User: How can a small helical binder grip a site that mixes acidic loops, basic strands and aromatic side chains? The target is bis(5'-nucleosyl)-tetraphosphatase [asymmetrical], from Eumetazoa.

Target sequence: MALRACGFIVFRRIAGSASPQGNIEYLLLQTSYGEHHWTPPKGHVDPGEDDLTTALRETKEEAGLGVEHLQVVDSFVQKLNYKVRGKPKEVLYWLAELRDPGTAVTLSDEHQDYRWVQLEEACSLAGYKDLQETLKAAHRHLEAQQDKP

Starting binder: QSLLFKYVSEEEVNKYIENKLKSSKYHRVLYEEYMEKMRNAKSEKEKRRLYIELAADFMAENDNFIRFLEEQ

Computed backbone of the complex, before any changes:
Amino acid sequence: MALRACGFIVFRRIAGSASPQGNIEYLLLQTSYGEHHWTPPKGHVDPGEDDLTTALRETKEEAGLGVEHLQVVDSFVQKLNYKVRGKPKEVLYWLAELRDPGTAVTLSDEHQDYRWVQLEEACSLAGYKDLQETLKAAHRHLEAQQDKP
Amino acid sequence: QSLLFKYVSEEEVNKYIENKLKSSKYHRVLYEEYMEKMRNAKSEKEKRRLYIELAADFMAENDNFIRFLEEQ
């Protein structure tokens, strides 16, 4: 079977922010095992499941955020390709806004913490260049939408 | 000895496997493939090796952790 996972770069907008990075914060989850790495919600596709359905299911499972909480951003999907244990793996990230910035995140046992962080800290926590580039691409996409006439 | 178990306990791995089996059809299929191999294994050493591979394949969902392990 091909290794394929799907997830969301989830963001929220915070009113009244004067930060140079704007008012956007990104959701990262910290694993409860191993080296406690930080990642957006994602997980492997189930047999017969399409990619966006996978991303929604995994985000609900890992963060308690379902389709009622999220607005999927049009025209953004980022694909990462790398090898895991010698096998090719694809990870797809869509982009979604948390409709109500105050909505609580409810973690599964697979994660011990979560943070809403601005882009610079999100990249620092993410750790790997391809995920950092994905976060930056999401941020540029959001900036471009704000600038459209 | 597997490098994996320098960074996670078998208890943590077994809990992770149990949780994925509840929530992921992909992982249930993967688990059954490993169970079939284990049923056909000719030694306890081969069964142990298959368990280690099963654990690594399950934990590979955490890309950062697996990439960290491969860098060690």

Expert: It has to cover nonpolar surface while giving partners to the polar groups it takes out of water. All structures and binding outcomes here are computational estimates, and none has been measured. Each mutant is compared with the reference, the best binder so far.

User: What does Ala56Ile + Asp57Arg + Asn64Tyr do to the starting binder?

Expert: It is predicted to diminish binding. In helix 4, Ile56 still touches target Arg85, but Arg57 forfeits the salt bridge to it. In helix 5, Tyr64 reaches target Thr39 and Leu131 while giving up hydrogen bonds to the backbone of Trp38 and Ala126. Either sacrifice could contribute.

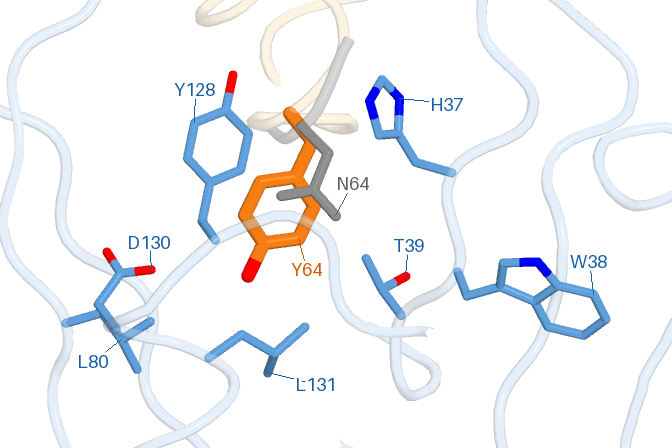
Asn64Tyr is shown with target His37, Thr39, Tyr128 and Leu131, with the old side chain gray, the new one orange and target residues blue. Here and below, any dashes link polar atoms that lie close in one sampled model; a bond that most other predictions lack is treated as absent in the text.

User: And Val8Met + Lys25Glu + Glu61Asp?

Expert: This is a predicted gain, and it becomes the reference. Met8, in a loop, lies against target Tyr33 and Gly34, where valine only grazed Gly34. Glu25 keeps lysine's contacts. Asp61 adds a hydrogen bond to the target's His44 backbone and no longer crowds its Glu58 and Glu62, plausibly easing repulsion. No single swap can take the credit.

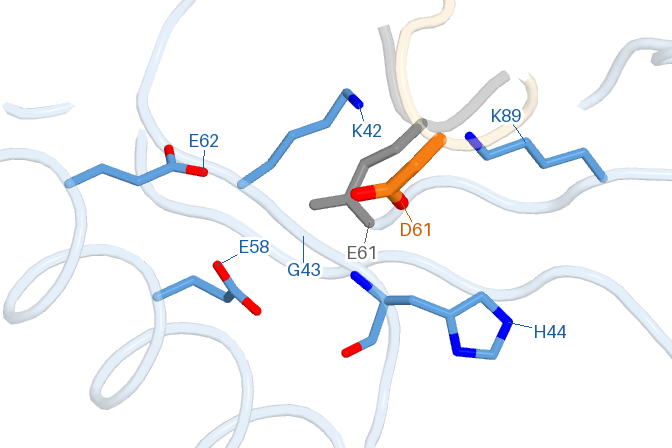
Glu61Asp is shown with target Lys42, His44, Glu58 and Glu62.

User: How does Ser23Asp + His27Val fare?

Expert: The predicted loss is large. Ser23, in helix 2, rests against target Glu61, and aspartate puts a negative charge near both that residue and Glu110. Repulsion is a likely cause, though Val27 also loses histidine's faint contact with target His44.

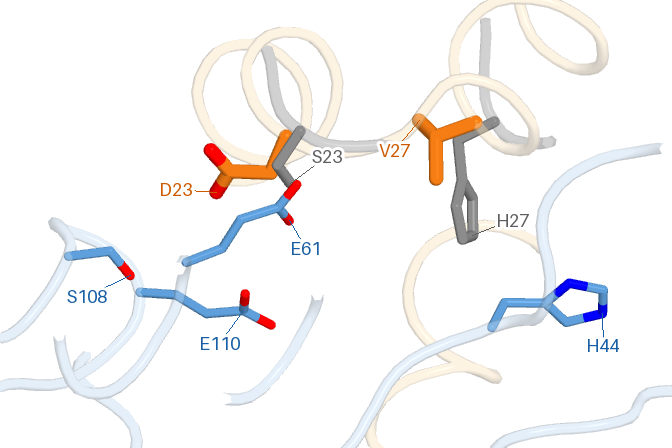
Ser23Asp + His27Val is shown with target His44, Glu61 and Glu110.

User: What about Asp61Leu + Glu70Arg + Glu71Tyr?

Expert: That mutant is predicted to diminish binding sharply. Previously, Asp61 hydrogen-bonded to target Lys42 and His44, Glu70 bonded to the Arg85 backbone, and Glu71 touched Tyr128. Removing these acids may suit the site's basic side poorly, but the mutant's placement is too uncertain to tell.

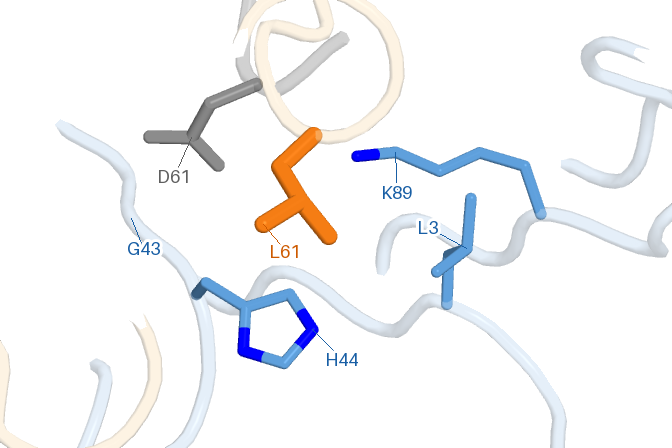
Asp61Leu is shown with target Gly43, His44 and Lys89.

User: What happens with Ala60Asp + Phe68Trp?

Expert: The pair is predicted to boost binding and becomes the reference. Asp60, in helix 4, keeps the backbone bond to target Lys89, touches Leu3 and Val84, and forms salt bridges with Arg85 and Lys87. Trp68 retains phenylalanine's contacts with target Glu35, His37 and Tyr128. Charge pairing is an attractive explanation, although the larger ring may also help.

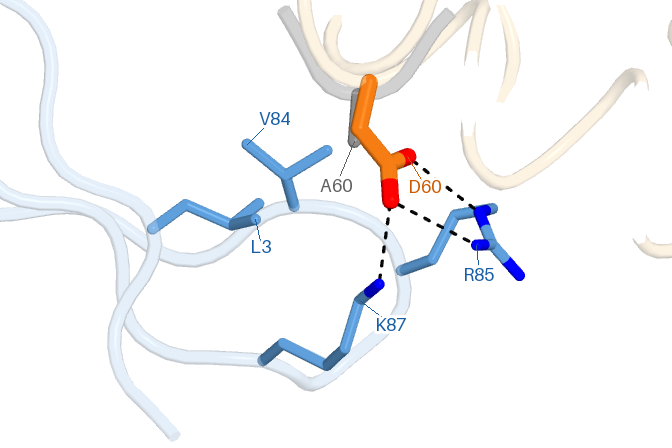
Ala60Asp is shown with target Leu3, Val84, Arg85 and Lys87.

User: And Lys20Tyr + Tyr26Ser?

Expert: A large predicted loss follows, with no reliable model of the complex. Tyrosine cannot reproduce Lys20's salt bridge to target Glu110, and serine lacks the ring that Tyr26 lays against target His44. Either could be an important anchor.

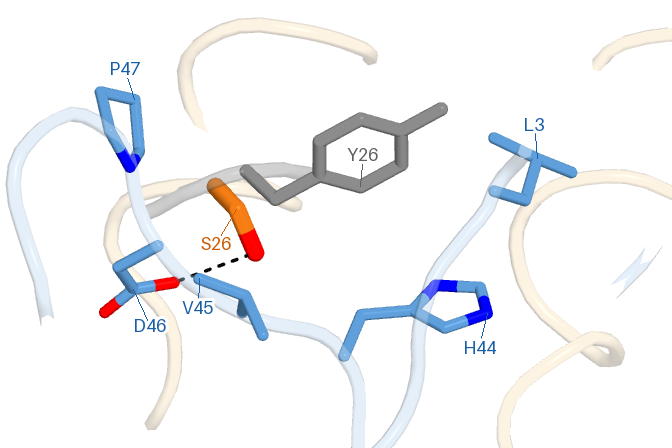
Tyr26Ser is shown with target His44, Val45 and Asp46.

User: What does Glu25Leu do alone?

Expert: Predicted binding is essentially unchanged, so the reference keeps glutamate. Both residues, in helix 3, touch target Asp46 and Pro47 and hydrogen-bond to Asp46 through their own backbone. That bond needs no particular side chain, which may explain the tolerance.

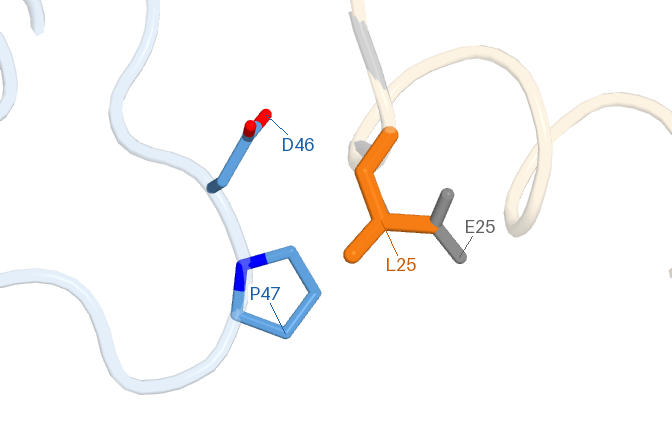
Glu25Leu is shown with target Asp46 and Pro47.

User: How about Glu53Val + Asp61Val?

Expert: It comes out as a predicted loss. Position 53 has no lasting target contact either way. Val61 touches target His44 and makes a backbone bond to Lys89, both of which Asp61 only skims in this reference. However, binder Lys15 and Asn19 let go of target Tyr33, so better local contact may come at a cost elsewhere.

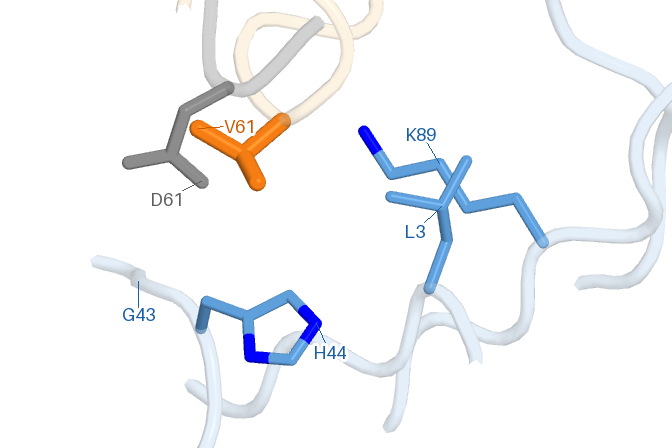
Asp61Val is shown with target Gly43, His44 and Lys89.

User: What about Asn64Leu?

Expert: This swap is predicted to boost binding and is carried into the reference. Leucine stays against target His37 and Tyr128 and adds Thr39, although the backbone bond to Tyr128 goes. Binder Asn62 also gains a hydrogen bond to the target's Tyr33 backbone. A nonpolar side chain of leucine's shape seems to fit well between those rings.

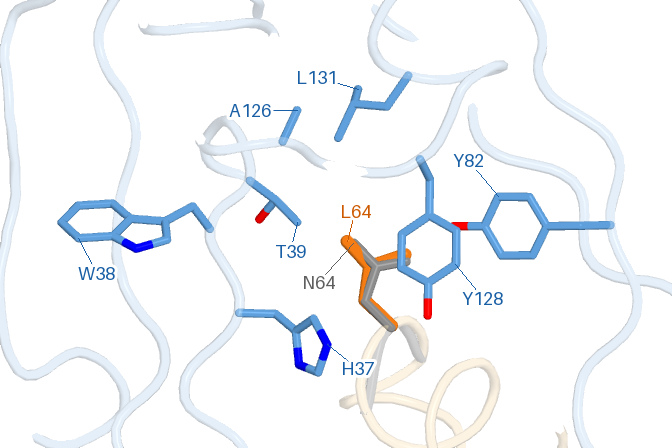
Asn64Leu is shown with target His37, Thr39 and Tyr128.

User: And Tyr7Ile + Tyr16His + Leu64Met?

Expert: Together they are predicted to diminish binding greatly. Position 7, in helix 1, remains marginal at target Glu35, His16 still meets Tyr33, and Met64 adds Leu131 to leucine's contacts. Those local changes do not explain the result. Elsewhere, binder Lys15 and Asn19 lose target Tyr33 and Ser23 loses its bond to Glu110, suggesting that helix 2 shifts.

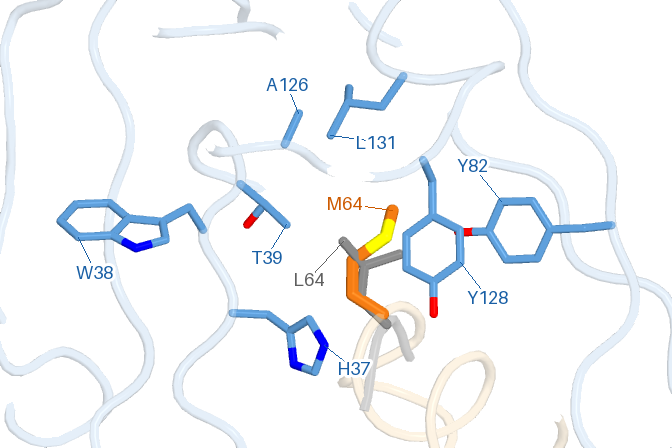
Leu64Met is shown with target His37, Thr39, Tyr128 and Leu131.

User: What comes of Asn19Ser + Tyr26Ser + Arg67Gly?

Expert: The result is a large predicted loss, and the binder cannot be placed with confidence. The swaps remove side chains that hydrogen-bond to target Tyr33, cover His44 and pair with Asp130, respectively. Glycine may also destabilize helix 5.

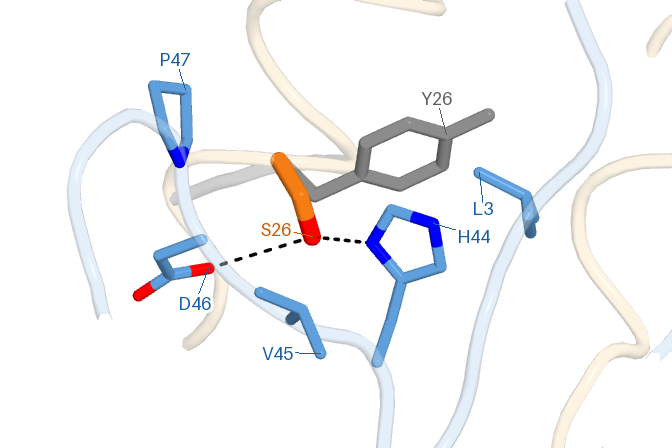
Tyr26Ser is shown with target Leu3, His44 and Asp46.

User: And Tyr16Asn + Arg67Val?

Expert: This mutant also brings a steep predicted loss, with an uncertain binding position. Asn16 removes a ring that sat against target Tyr33. Valine has neither arginine's reach along target Tyr82 and Tyr128 nor its charge for Asp130. Their separate costs are unknown.

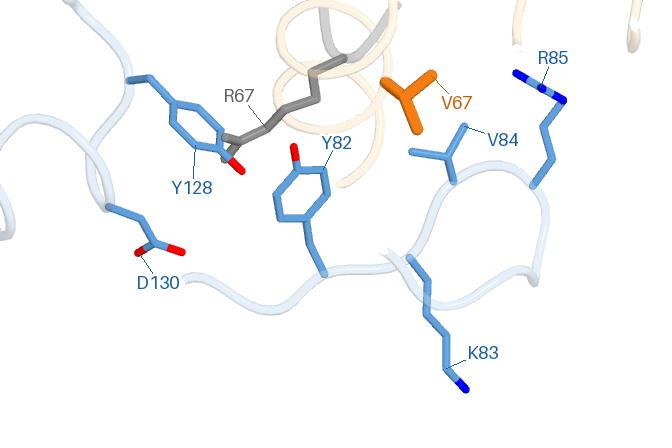
Arg67Val is shown with target Tyr82, Tyr128 and Asp130.

User: How does Ser24Tyr + Glu25Val + Ala56Phe compare?

Expert: It is predicted to diminish binding substantially. Phe56 still meets target Arg85, but Tyr24 and Val25 have no stable hold on the Asp46 loop, and binder Tyr26 leaves target His44. Since leucine is tolerated at 25, losing the charge is an unlikely cause. Valine's branching or the bulky new rings may displace helix 3.

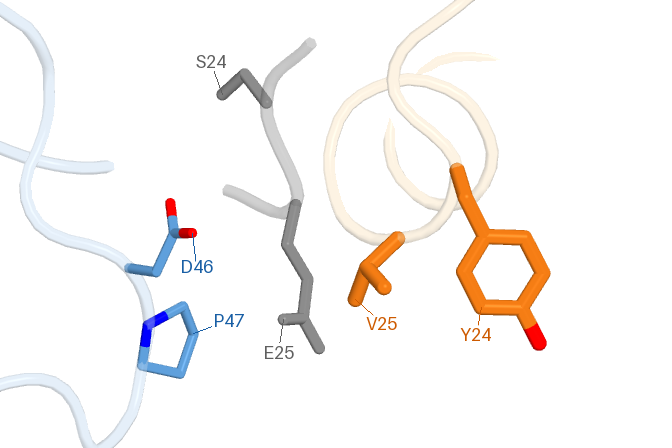
Ser24Tyr + Glu25Val is shown with target Asp46 and Pro47.

User: What about Asp57Glu + Leu64Ile + Arg67Gln?

Expert: The predicted loss is large. Glu57 keeps the salt bridge to target Lys87 but drops Arg85, and Ile64 loses Thr39. Gln67 still lies along target Tyr82 and Tyr128 but has no salt bridge to Asp130. Even modest changes in length, branching and charge may add up.

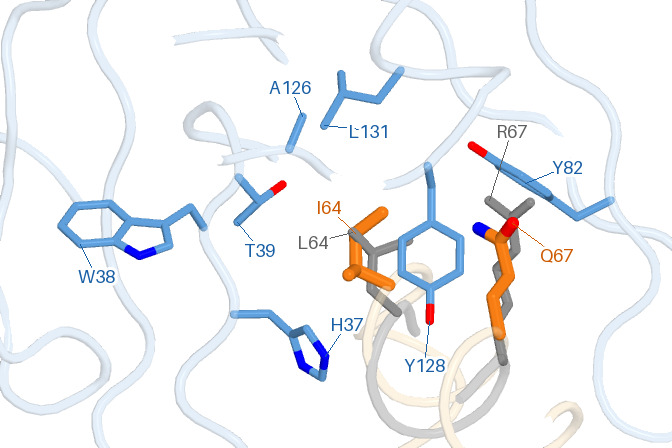
Leu64Ile + Arg67Gln is shown with target His37, Thr39, Tyr82 and Tyr128.

User: And Lys15Ile + Ser23Lys + Asn62Asp?

Expert: These swaps are predicted to diminish binding heavily. Ile15 leaves target Tyr33, and Asp62 touches that residue without bonding to its backbone. Lys23 trades serine's contacts with target Glu61 and Glu110 for a hydrogen bond to Ser108. The grip on both loops appears disturbed.

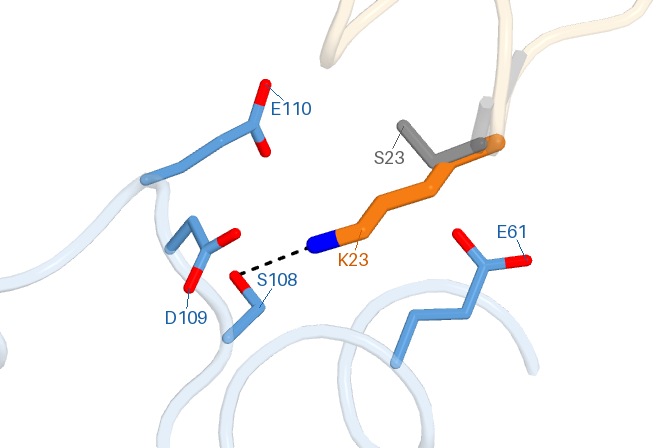
Ser23Lys is shown with target Glu61, Ser108 and Glu110.

User: What does Asn62Gln do by itself?

Expert: It gives a predicted loss. Asn62, in the loop before helix 5, bonds to the target's Tyr33 backbone, whereas glutamine only brushes Thr31 and Glu110. Binder Ser23 also loses its bond to target Glu110. The amide is the same, so the extra methylene probably puts it out of position.

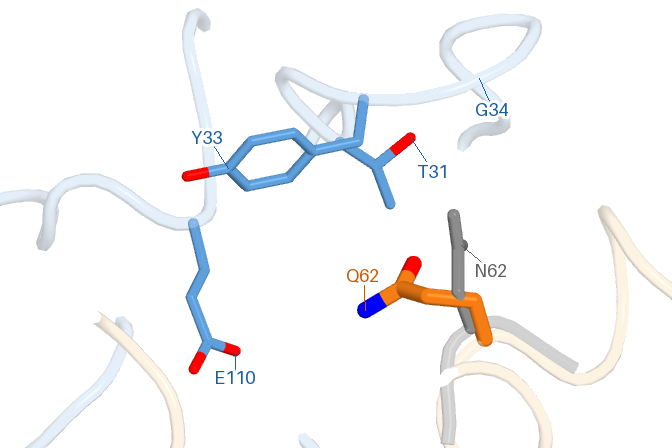
Asn62Gln is shown with target Thr31, Tyr33 and Glu110.

User: How about Asn19Lys + Ser23Lys + Glu25Leu?

Expert: A large loss is predicted. Both lysines form salt bridges with target Asp109, Lys19 keeps the bond to Tyr33, and Leu25 preserves the Asp46 and Pro47 contacts. Yet position 23 leaves target Glu61 and Glu110, and binder Lys15 leaves Tyr33. Glu25Leu was neutral in an earlier reference, so the lysines are the likelier cause, despite their new pairings.

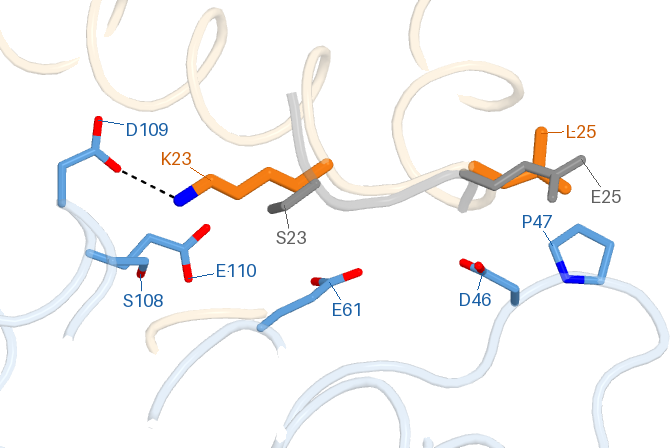
Ser23Lys + Glu25Leu is shown with target Asp46, Pro47, Ser108 and Asp109.

User: Which binder comes out best overall?

Expert: The one carrying Val8Met + Lys25Glu + Ala60Asp + Glu61Asp + Asn64Leu + Phe68Trp. It shows a large predicted gain over the start, with a confidently modelled interface.

Final binder: QSLLFKYMSEEEVNKYIENKLKSSEYHRVLYEEYMEKMRNAKSEKEKRRLYIELAADFMDDNDLFIRWLEEQ

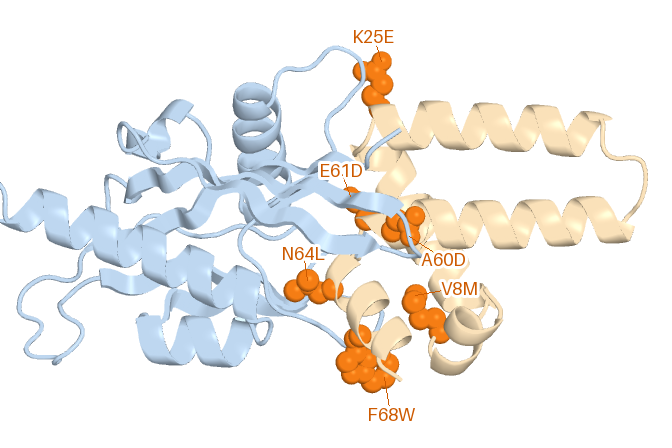
The final complex is shown with the target pale blue, the binder pale orange and side chains that differ from the start as orange spheres.

User: So what does this target want from a binder?

Expert: The predictions favor short acids at binder positions 57, 60 and 63, facing the target's Arg85, Lys87, Lys42 and Lys89. In helix 5, they favor leucine at 64 against target His37, Thr39 and Tyr128, arginine at 67 for Asp130, and an aromatic ring at 68 beside Glu35 and His37.

Around target Tyr33, the preferred binder has Met8, Lys15, Tyr16, Asn19 and Asn62. Its small, neutral Ser23 and basic Lys20 meet target Glu110, while Tyr26 covers target His44. Position 25 accepts glutamate or leucine.

The predictions argue against lengthening Asn62, putting either charge at 23, or stripping away Tyr26's ring or Arg67's charge. Only the preferences at 62 and 64 and the tolerance at 25 rest on single swaps, and the rest is inferred from combinations and modelled contacts. New contacts, even salt bridges, can accompany a predicted loss when established ones give way.